# Minibinder mutations against a Francisellaceae acetyltransferase family protein

Target, an acetyltransferase family protein from Francisellaceae: MNLQTLSLSEIYYEDTLNLIRESNYDFSWSDKQIFETFKKKNNIAFGLFNNEELIGISFYLLALDEAELLYITLRKDFRNKGLAYYFLEDNIRSLTKKDIKSIFLEVDLTNLFAIKLYEKLHFKNISMRKNYYKYPNGKTSDALIYQLRIED

Starting binder: ELPVPTENPDVGNPRDLYDRLEARRDYEILDAAFSPDGRTLYLLVLKRDRSGRETLYLGEYRERDQPSAAQ

Predicted starting complex, target first:
């Protein structure tokens, strides 16, 4: 395995669509919303590559010295191998070079796997939004808001 | 003469951004206004770095349109 993390330009839009479709996630963004996320100047997309193959993606909003992680996914056959941890570490390193001082994210409080991952990366729970996620079965759940402070 | 960047990034919650900046010692809010629906923050803010250098930001921070993705 020869892993590399790169910033993605919009030329990777189709590869990104294919990755998201293959993930079979309950992904709520339209193709148009994905495209516009690539086009917004203050947004950053990172790709995780195995050799020349895109196997993971993340999207961030940047404002002032803050970043917000909107979305992260790995291709199914690359999950449960510790790669999300290394991919996020690479993301954090890149954002640090851009003088980002904090990274924020929202996570469903029932997503114990993601919560453990973020806490291992030293994110701290700072807030909660009640009934933030709404699922097709009519159930809701709270979002936990996490922050990583980037020490300088 | 300080540069005055103009920017209009999307943010998750403009009120939360305002509250965070107000609590920080390295930012000084010089002027701020919210749109009538509260979804856009218009902000004039001074950032002071560790060397004492000051940078003035004039920005428009709009609540993002992308749905929250449960991950």
């Amino acid at each position: 395995m020869n892993l590399q993390t790169l910033s993605l330009s919009e030329i990777y839009y189709e590869d990104t669509l294919n990755l998201i479709r293959e993930s079979n996630y309950d992904f709520s963004w339209s193709d148009k919303q994905i495209f516009e996320t690539f086009k917004k100047k203050n947004n950053i997309a990172f790709g995780l590559f195995n050799n020349e193959e895109l196997i993971g993606i993340s999207f961030y909003l940047l404002a002032l010295d803050e970043a917000e992680l909107l979305y992260i996914t790995l291709r199914k056959d690359f999950r449960n191998k510790g790669l999300a941890y290394y991919f996020l570490e690479d993301n954090i390193r890149s954002l640090t070079k851009k003088d980002i001082k904090s990274i924020f994210l929202e996570v469903d409080l029932t997503n114990l796997f993601a919560i453990k991952l973020y806490e291992k990366l030293h994110f701290k729970n700072i807030s909660m939004r009640k009934n933030y996620y709404k699922y097709p079965n009519g159930k809701t759940s709270d979002a936990l808001i996490y922050q990583l402070r980037i020490e300088d | 003469e300080l540069p005055v960047p103009t920017e209009n990034p999307d943010v998750g919650n403009p009120r939360d951004l305002y509250d965070r900046l107000e609590a920080r010692r390295d930012y000084e809010i010089l002027d701020a206004a919210f749109s009538p629906d509260g979804r856009t923050l218009y902000l004039l803010v001074l950032k002071r770095d560790r060397s004492g250098r000051e940078t003035l930001y004039l920005g428009e921070y709009r609540e993002r349109d992308q749905p929250s993705a449960a991950q």

All structures and mutation effects were inferred from computer predictions rather than measured.

## Trial 1: valine 11 to isoleucine, asparagine 13 to serine, alanine 69 to phenylalanine

All told, this variant was predicted to bind far more weakly than the parent (the best design so far, here the starting binder). Binder Val11, in the first strand, and loop residues Asn13 and Ala69 had only grazed the target. The variant had no reliable pose, and those faint contacts did not explain why.

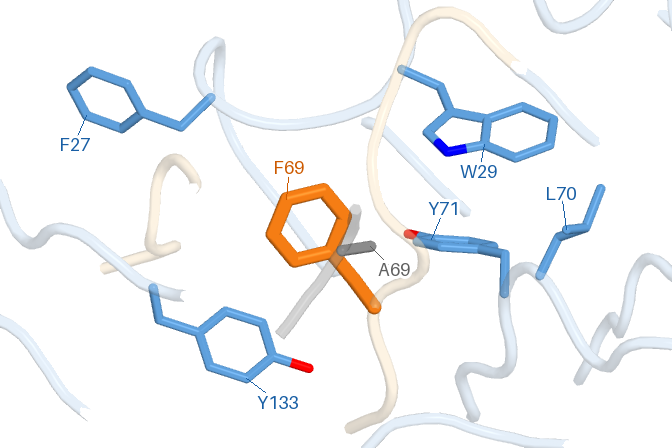
Alanine 69 to phenylalanine near target Phe27, Leu70 and Tyr71, with the old side chain gray, the new one orange and target residues blue. These views use one predicted model apiece and draw its polar contacts as dashes; the discussion ignores those that don't recur across predictions.

## Trial 2: asparagine 13 to serine, aspartate 16 to histidine, tyrosine 61 to lysine

These mutations likely made a much poorer binder, with no dependable pose. The binder's helical Asp16 had formed a salt bridge with target Arg129, and its fourth-strand Tyr61 had packed against target Ala63 and Leu64. Removing either the acid or the aromatic ring could have been costly.

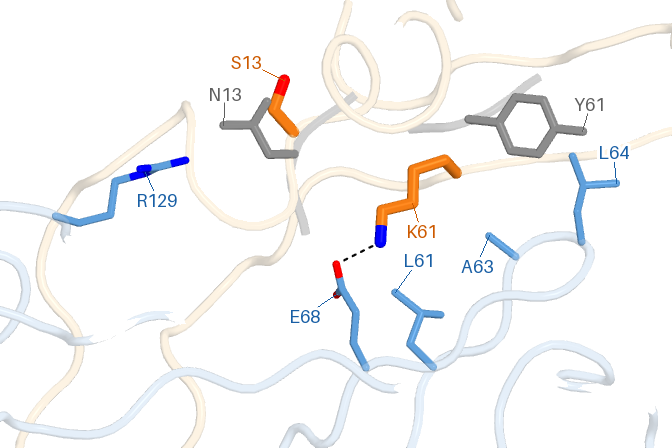
Tyrosine 61 to lysine and asparagine 13 to serine, with target Ala63, Leu64 and Arg129.

## Trial 3: arginine 50 to phenylalanine, tyrosine 61 to methionine, serine 68 to histidine

The variant lost much of its predicted affinity and could not be placed confidently. Besides Tyr61, it replaced two binder loop residues: Arg50, which had rested against target Asp152, and Ser68, which had hydrogen-bonded to target Glu106. Histidine may have been too bulky to reproduce serine's short-range bond.

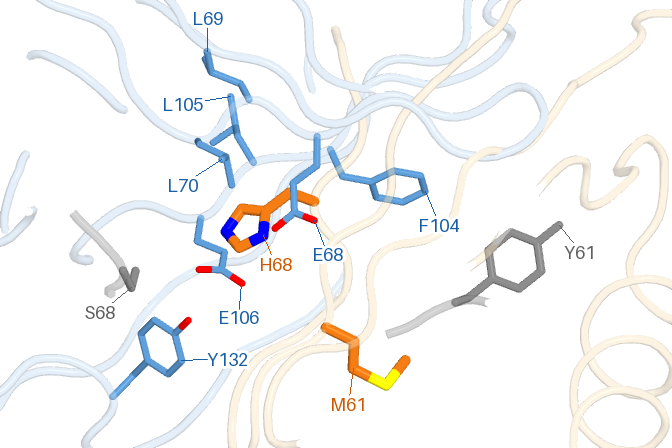
Serine 68 to histidine and tyrosine 61 to methionine, overlaid on the parent's pose, with target Leu70, Glu106 and Tyr132.

## Trial 4: proline 5 to lysine, glycine 12 to alanine, alanine 69 to phenylalanine

With these mutations in place, the modelled binder engaged the target better, and it became the parent. Binder Phe69 packed against target Phe27 and Tyr71 and made a backbone hydrogen bond with target Leu70. In the binder, loop residue Ala12 kept glycine's backbone bond to target Glu68, Lys5 made no lasting contact, and Glu7 newly reached target Leu64. No mutation could be credited alone, but Phe69 evidently had not been enough by itself to sink trial 1.

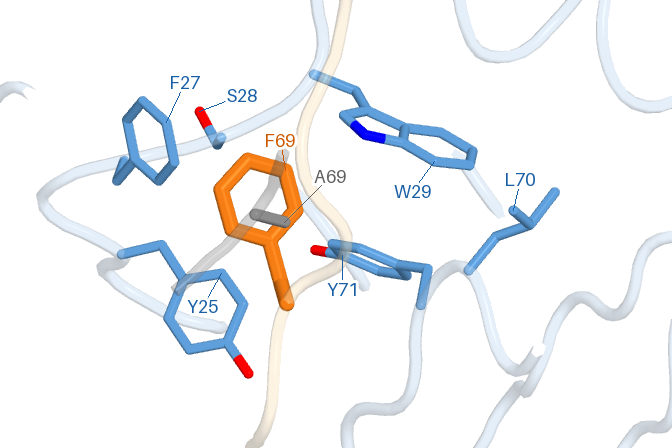
Alanine 69 to phenylalanine, with target Phe27, Leu70 and Tyr71.

## Trial 5: arginine 20 to phenylalanine, arginine 64 to lysine, alanine 70 to proline

This set counted as a heavy loss for predicted binding and gave no trustworthy pose. The binder's helical Arg20 had paired with target Glu66 and lain against Phe104, while its loop residue Arg64 had bridged target Glu68 and Glu106. Phenylalanine removed the charge, and lysine may have been unable to span both acids. Proline also stiffened the binder's tail where Ala70 had met target Tyr118.

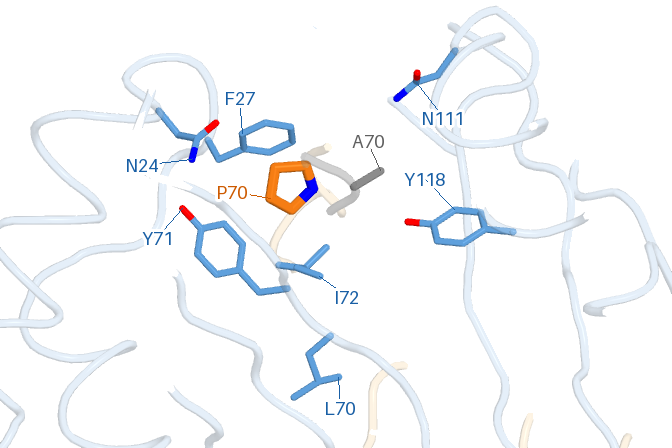
Alanine 70 to proline, with target Tyr71, Ile72 and Tyr118.

## Trial 6: arginine 20 to methionine, proline 67 to methionine, alanine 70 to arginine

The predictions suggested far poorer binding, again without a reliable pose. Methionine could not replace binder Arg20's salt bridge. In the binder's tail, Pro67 had packed against target Tyr132 and Tyr133, and long, flexible side chains may have fitted poorly there and at position 70.

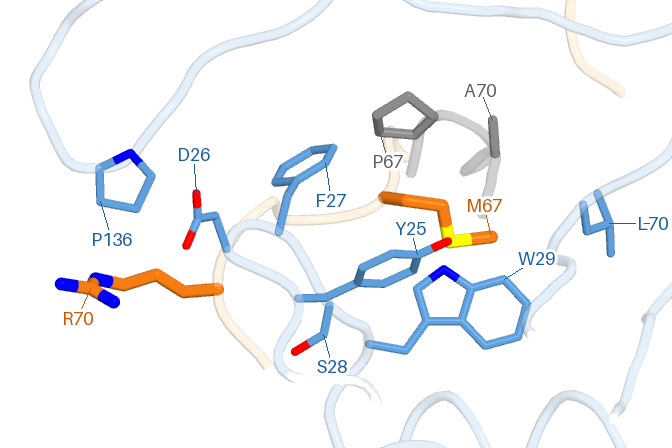
Alanine 70 to arginine and proline 67 to methionine, overlaid on the parent's pose, with target Phe27, Trp29 and Leu70.

## Trial 7: aspartate 31 to glutamine, glutamine 66 to histidine, phenylalanine 69 to alanine

Overall, predicted binding was about the same, and the parent was kept. Binder Ala69 lost contact with target Phe27 but still touched Tyr71 and kept the backbone bond to Leu70, suggesting that the ring was dispensable. Neither binder Gln31, in the second strand, nor His66, in the tail, held a steady contact.

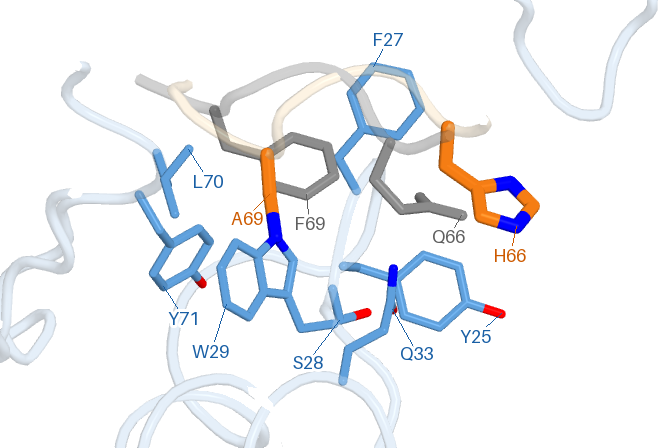
Phenylalanine 69 to alanine and glutamine 66 to histidine, with target Phe27, Gln33 and Tyr71.

## Trial 8: leucine 43 to glycine, glutamate 63 to aspartate, glutamine 66 to phenylalanine

The result was likely a far poorer binder than the parent, even though binder Phe66 gained packing against target Trp29 and Gln33. Binder Leu43 had only brushed target Leu64, and binder Glu63 had made no steady contact. The contacts left the drop unexplained, though glycine may have destabilized the binder's third strand.

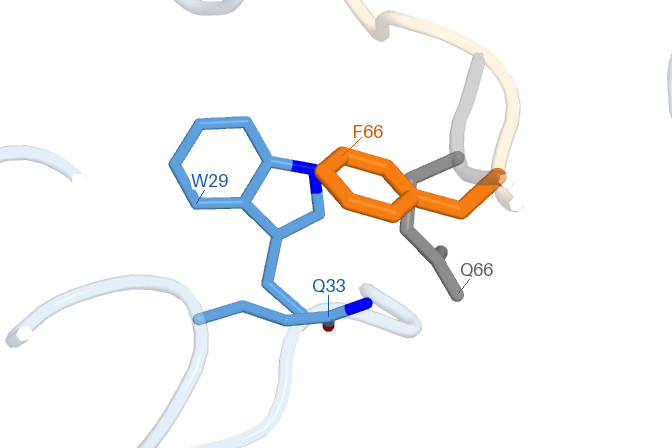
Glutamine 66 to phenylalanine, with target Trp29 and Gln33.

## Trial 9: leucine 2 to isoleucine, aspartate 10 to asparagine, phenylalanine 69 to alanine

This variant roughly kept its predicted affinity but did not replace the parent. Binder position 2 stayed off the interface, and first-strand Asn10 gave up the salt bridge to target Lys40, which therefore seemed nonessential. Binder Ala69 again held the backbone bond to target Leu70, this time touching both Phe27 and Tyr71.

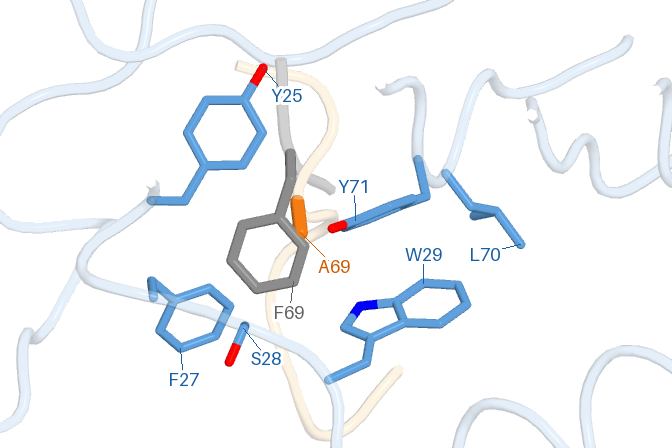
Phenylalanine 69 to alanine, with target Phe27, Leu70 and Tyr71.

## Trial 10: glutamate 7 to glutamine, leucine 17 to glutamine, valine 45 to isoleucine

With these changes, the target was engaged far worse in the model. Binder Gln7 kept its contacts with target Leu64, third-strand Ile45 added packing there, and helical Gln17 hydrogen-bonded to target Glu66. However, binder Lys47 lost its salt bridge to target Asp65, and binder Pro67 left target Tyr132. A polar residue in place of Leu17 may have unsettled the helix.

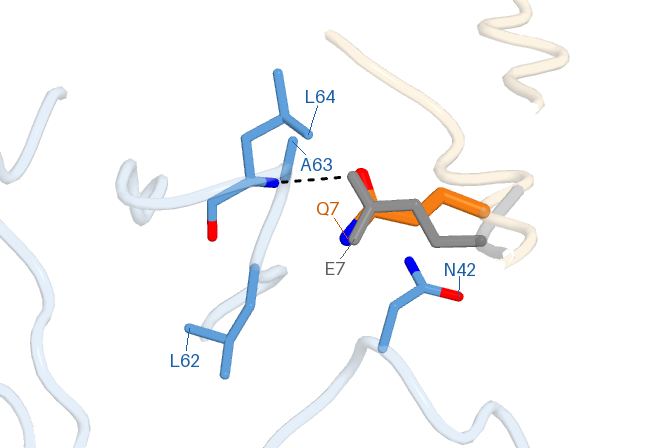
Glutamate 7 to glutamine, with target Ala63 and Leu64.

## Trial 11: leucine 17 to isoleucine, leucine 21 to glutamine, phenylalanine 69 to aspartate

This combination ranked as a severe setback for predicted binding, with no credible pose. The binder's helical Leu21 had packed against target Leu64, and its Phe69 against target Phe27 and Tyr71. Glutamine and charged aspartate probably suited those nonpolar surfaces poorly.

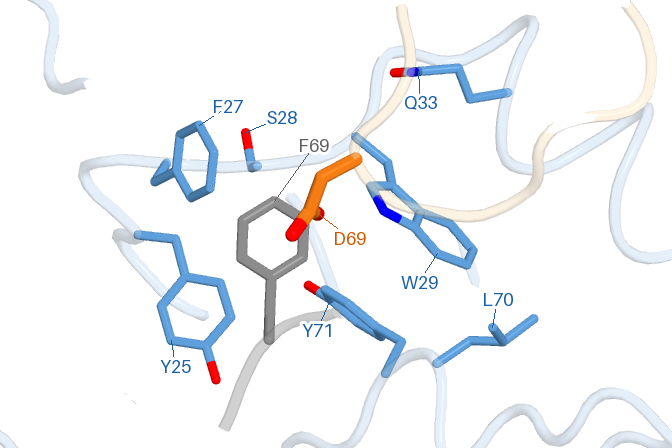
Phenylalanine 69 to aspartate, overlaid on the parent's pose, with target Phe27, Leu70 and Tyr71.

## Trial 12: proline 9 to valine, valine 11 to isoleucine, aspartate 31 to serine

The calculations pointed to better binding, and this variant became the parent. Binder Val9 kept proline's packing on target Asn42 and Leu61 but not Ala63. Binder Ile11 still only skimmed the target, and Ser31 made no steady contact. The contacts did not explain the gain, although valine generally suits a strand better than proline.

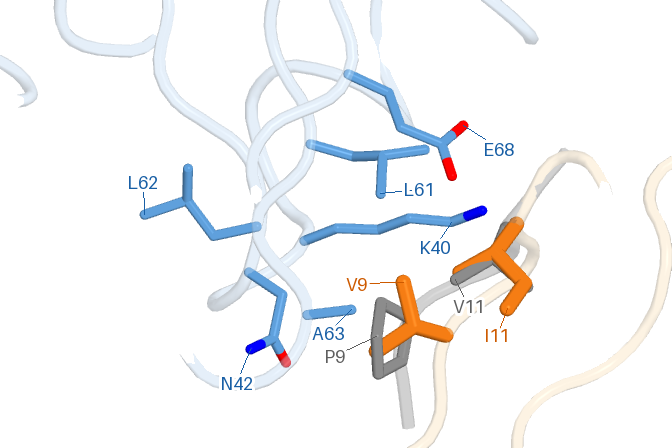
Proline 9 to valine and valine 11 to isoleucine, with target Asn42, Leu61 and Ala63.

## Trial 13: isoleucine 11 to histidine, arginine 20 to leucine, arginine 24 to aspartate

On balance, this variant was expected to bind far more weakly, and its pose was uncertain. Binder Arg20 and loop residue Arg24 had paired with target Glu66 and Asp65, respectively. Removing one positive charge and reversing the other probably left the binder mismatched to this acidic patch.

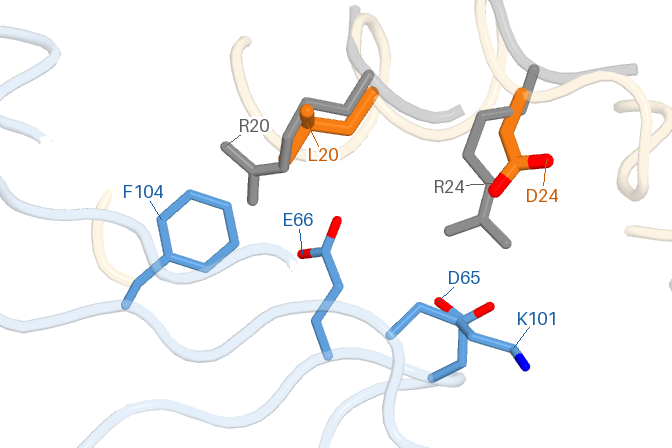
Arginine 20 to leucine and arginine 24 to aspartate, overlaid on the parent's pose, with target Asp65, Glu66 and Phe104.

## Trial 14: asparagine 8 to leucine, arginine 20 to glutamate, glutamine 71 to histidine

These mutations likely gave a much poorer binder. Binder Glu20 found target Gln147 and Arg149 but sat close to Glu66, plausibly turning attraction into repulsion. The binder's terminal His71 traded a hydrogen bond to target Asn24 for packing on Tyr25 and a backbone bond with Ile72, while its Leu8 made no lasting contact.

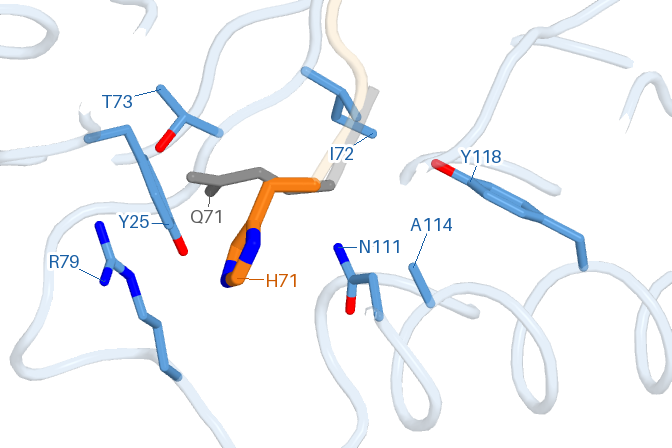
Glutamine 71 to histidine, with target Tyr25 and Ile72.

## Trial 15: alanine 12 to glutamate, glutamate 63 to aspartate, arginine 64 to methionine

The variant's computed affinity fell sharply. Binder Met64 packed against target Leu70 but lost arginine's salt bridges to Glu68 and Glu106, and binder Glu12 added a negative charge beside those same acids, probably compounding the loss. Binder Asp63 also dropped the salt bridge to target Arg129 that Glu63 made in this parent.

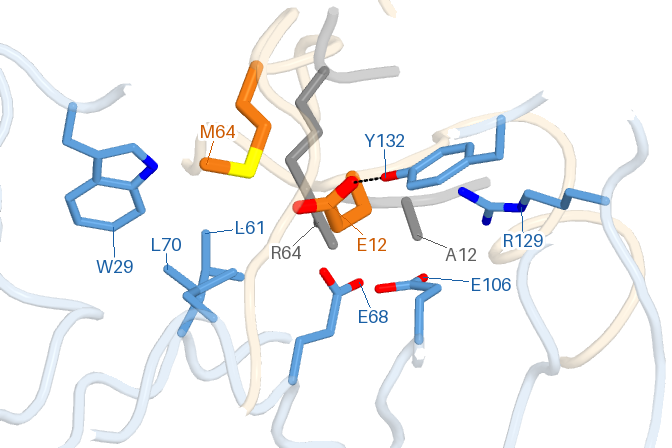
Alanine 12 to glutamate and arginine 64 to methionine, with target Glu68, Leu70 and Glu106.

## Trial 16: alanine 12 to valine, tyrosine 27 to alanine, proline 67 to arginine

With these mutations, predicted engagement was far worse than the parent's. The binder's second-strand Tyr27 had packed against target Leu64 and hydrogen-bonded to both the backbone and side chain of Asp65. Alanine did none of this, a plausible cause of the drop. Binder Val12 pressed against target Glu68 and Glu106, and binder Arg67 kept target Tyr132 but lost Tyr133.

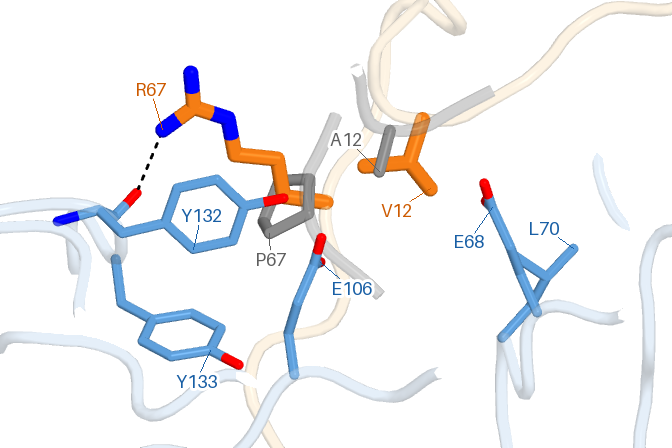
Proline 67 to arginine and alanine 12 to valine, with target Glu68, Glu106, Tyr132 and Tyr133.

## Trial 17: alanine 12 to proline, arginine 20 to valine, arginine 64 to glutamine

This set amounted to a large loss in modelled binding. Binder Pro12, which has no amide hydrogen, lost the backbone bond to target Glu68. Binder Val20 still reached target Phe104, but neither it nor Gln64 could replace the arginines' salt bridges, suggesting that packing alone was insufficient.

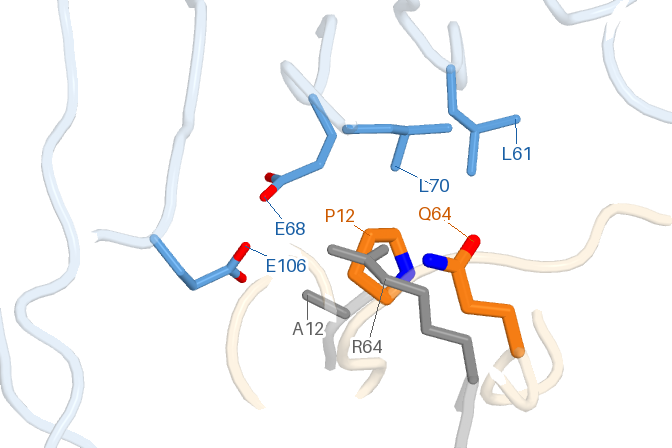
Alanine 12 to proline and arginine 64 to glutamine, with target Glu68, Leu70 and Glu106.

## Trial 18: leucine 17 to methionine, aspartate 26 to leucine, lysine 47 to arginine

The predictions indicated poorer binding, though by a smaller margin. Binder Leu26 removed a like charge near target Asp65, but third-strand Arg47 abandoned Asp65 for target Asp99. Binder Met17 touched the target only lightly, and binder Glu7 and Tyr27 stopped packing on target Leu64. These losses may have outweighed the relief of repulsion.

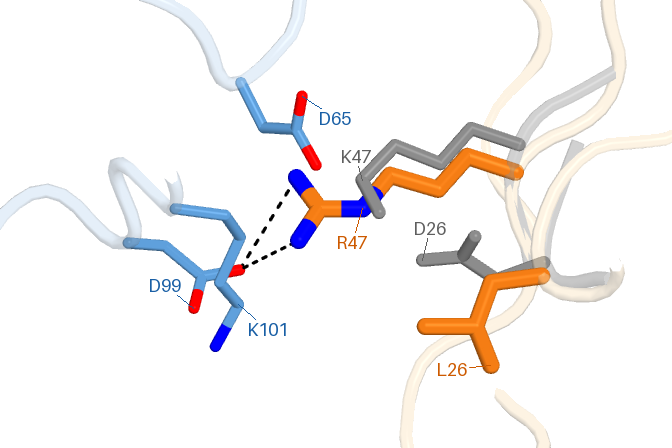
Lysine 47 to arginine and aspartate 26 to leucine, with target Asp65, Asp99 and Lys101.

## Final design and target preferences

The best design came from trial 12 and also carried the mutations of trial 4. It had a confidently modelled interface and was predicted to bind far better than the starting binder.

Final binder: ELPVKTENVDIANPRDLYDRLEARRDYEILSAAFSPDGRTLYLLVLKRDRSGRETLYLGEYRERDQPSFAQ

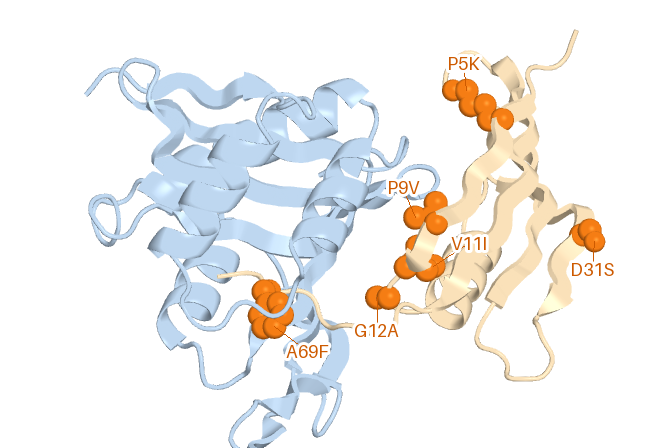
The final complex, with the target pale blue, the binder pale orange and side chains that differ from the start as orange spheres.

Because mutations came in groups, preferences at single positions remained inferences. The predictions favored positive charges facing the target's acids: binder Arg20 at Glu66, Arg64 at Glu68 and Glu106, and Arg24 and Lys47 at Asp65. Every variant that replaced Arg20 or Arg64 fared far worse. They also favored nonpolar cover for target Leu64 from binder Leu21, Tyr27, Tyr57 and Tyr61.

Elsewhere in the binder, they favored valine at position 9, a small residue at 12 that could bond through its backbone to target Glu68, Pro67 against target Tyr132 and Tyr133, and Ser68 bonded to target Glu106. Either phenylalanine or alanine served at 69, both keeping the backbone bond to target Leu70. The changes to avoid were acids facing the target's acids, polar replacements for the helix leucines, larger residues or proline at 12, and glycine at 43.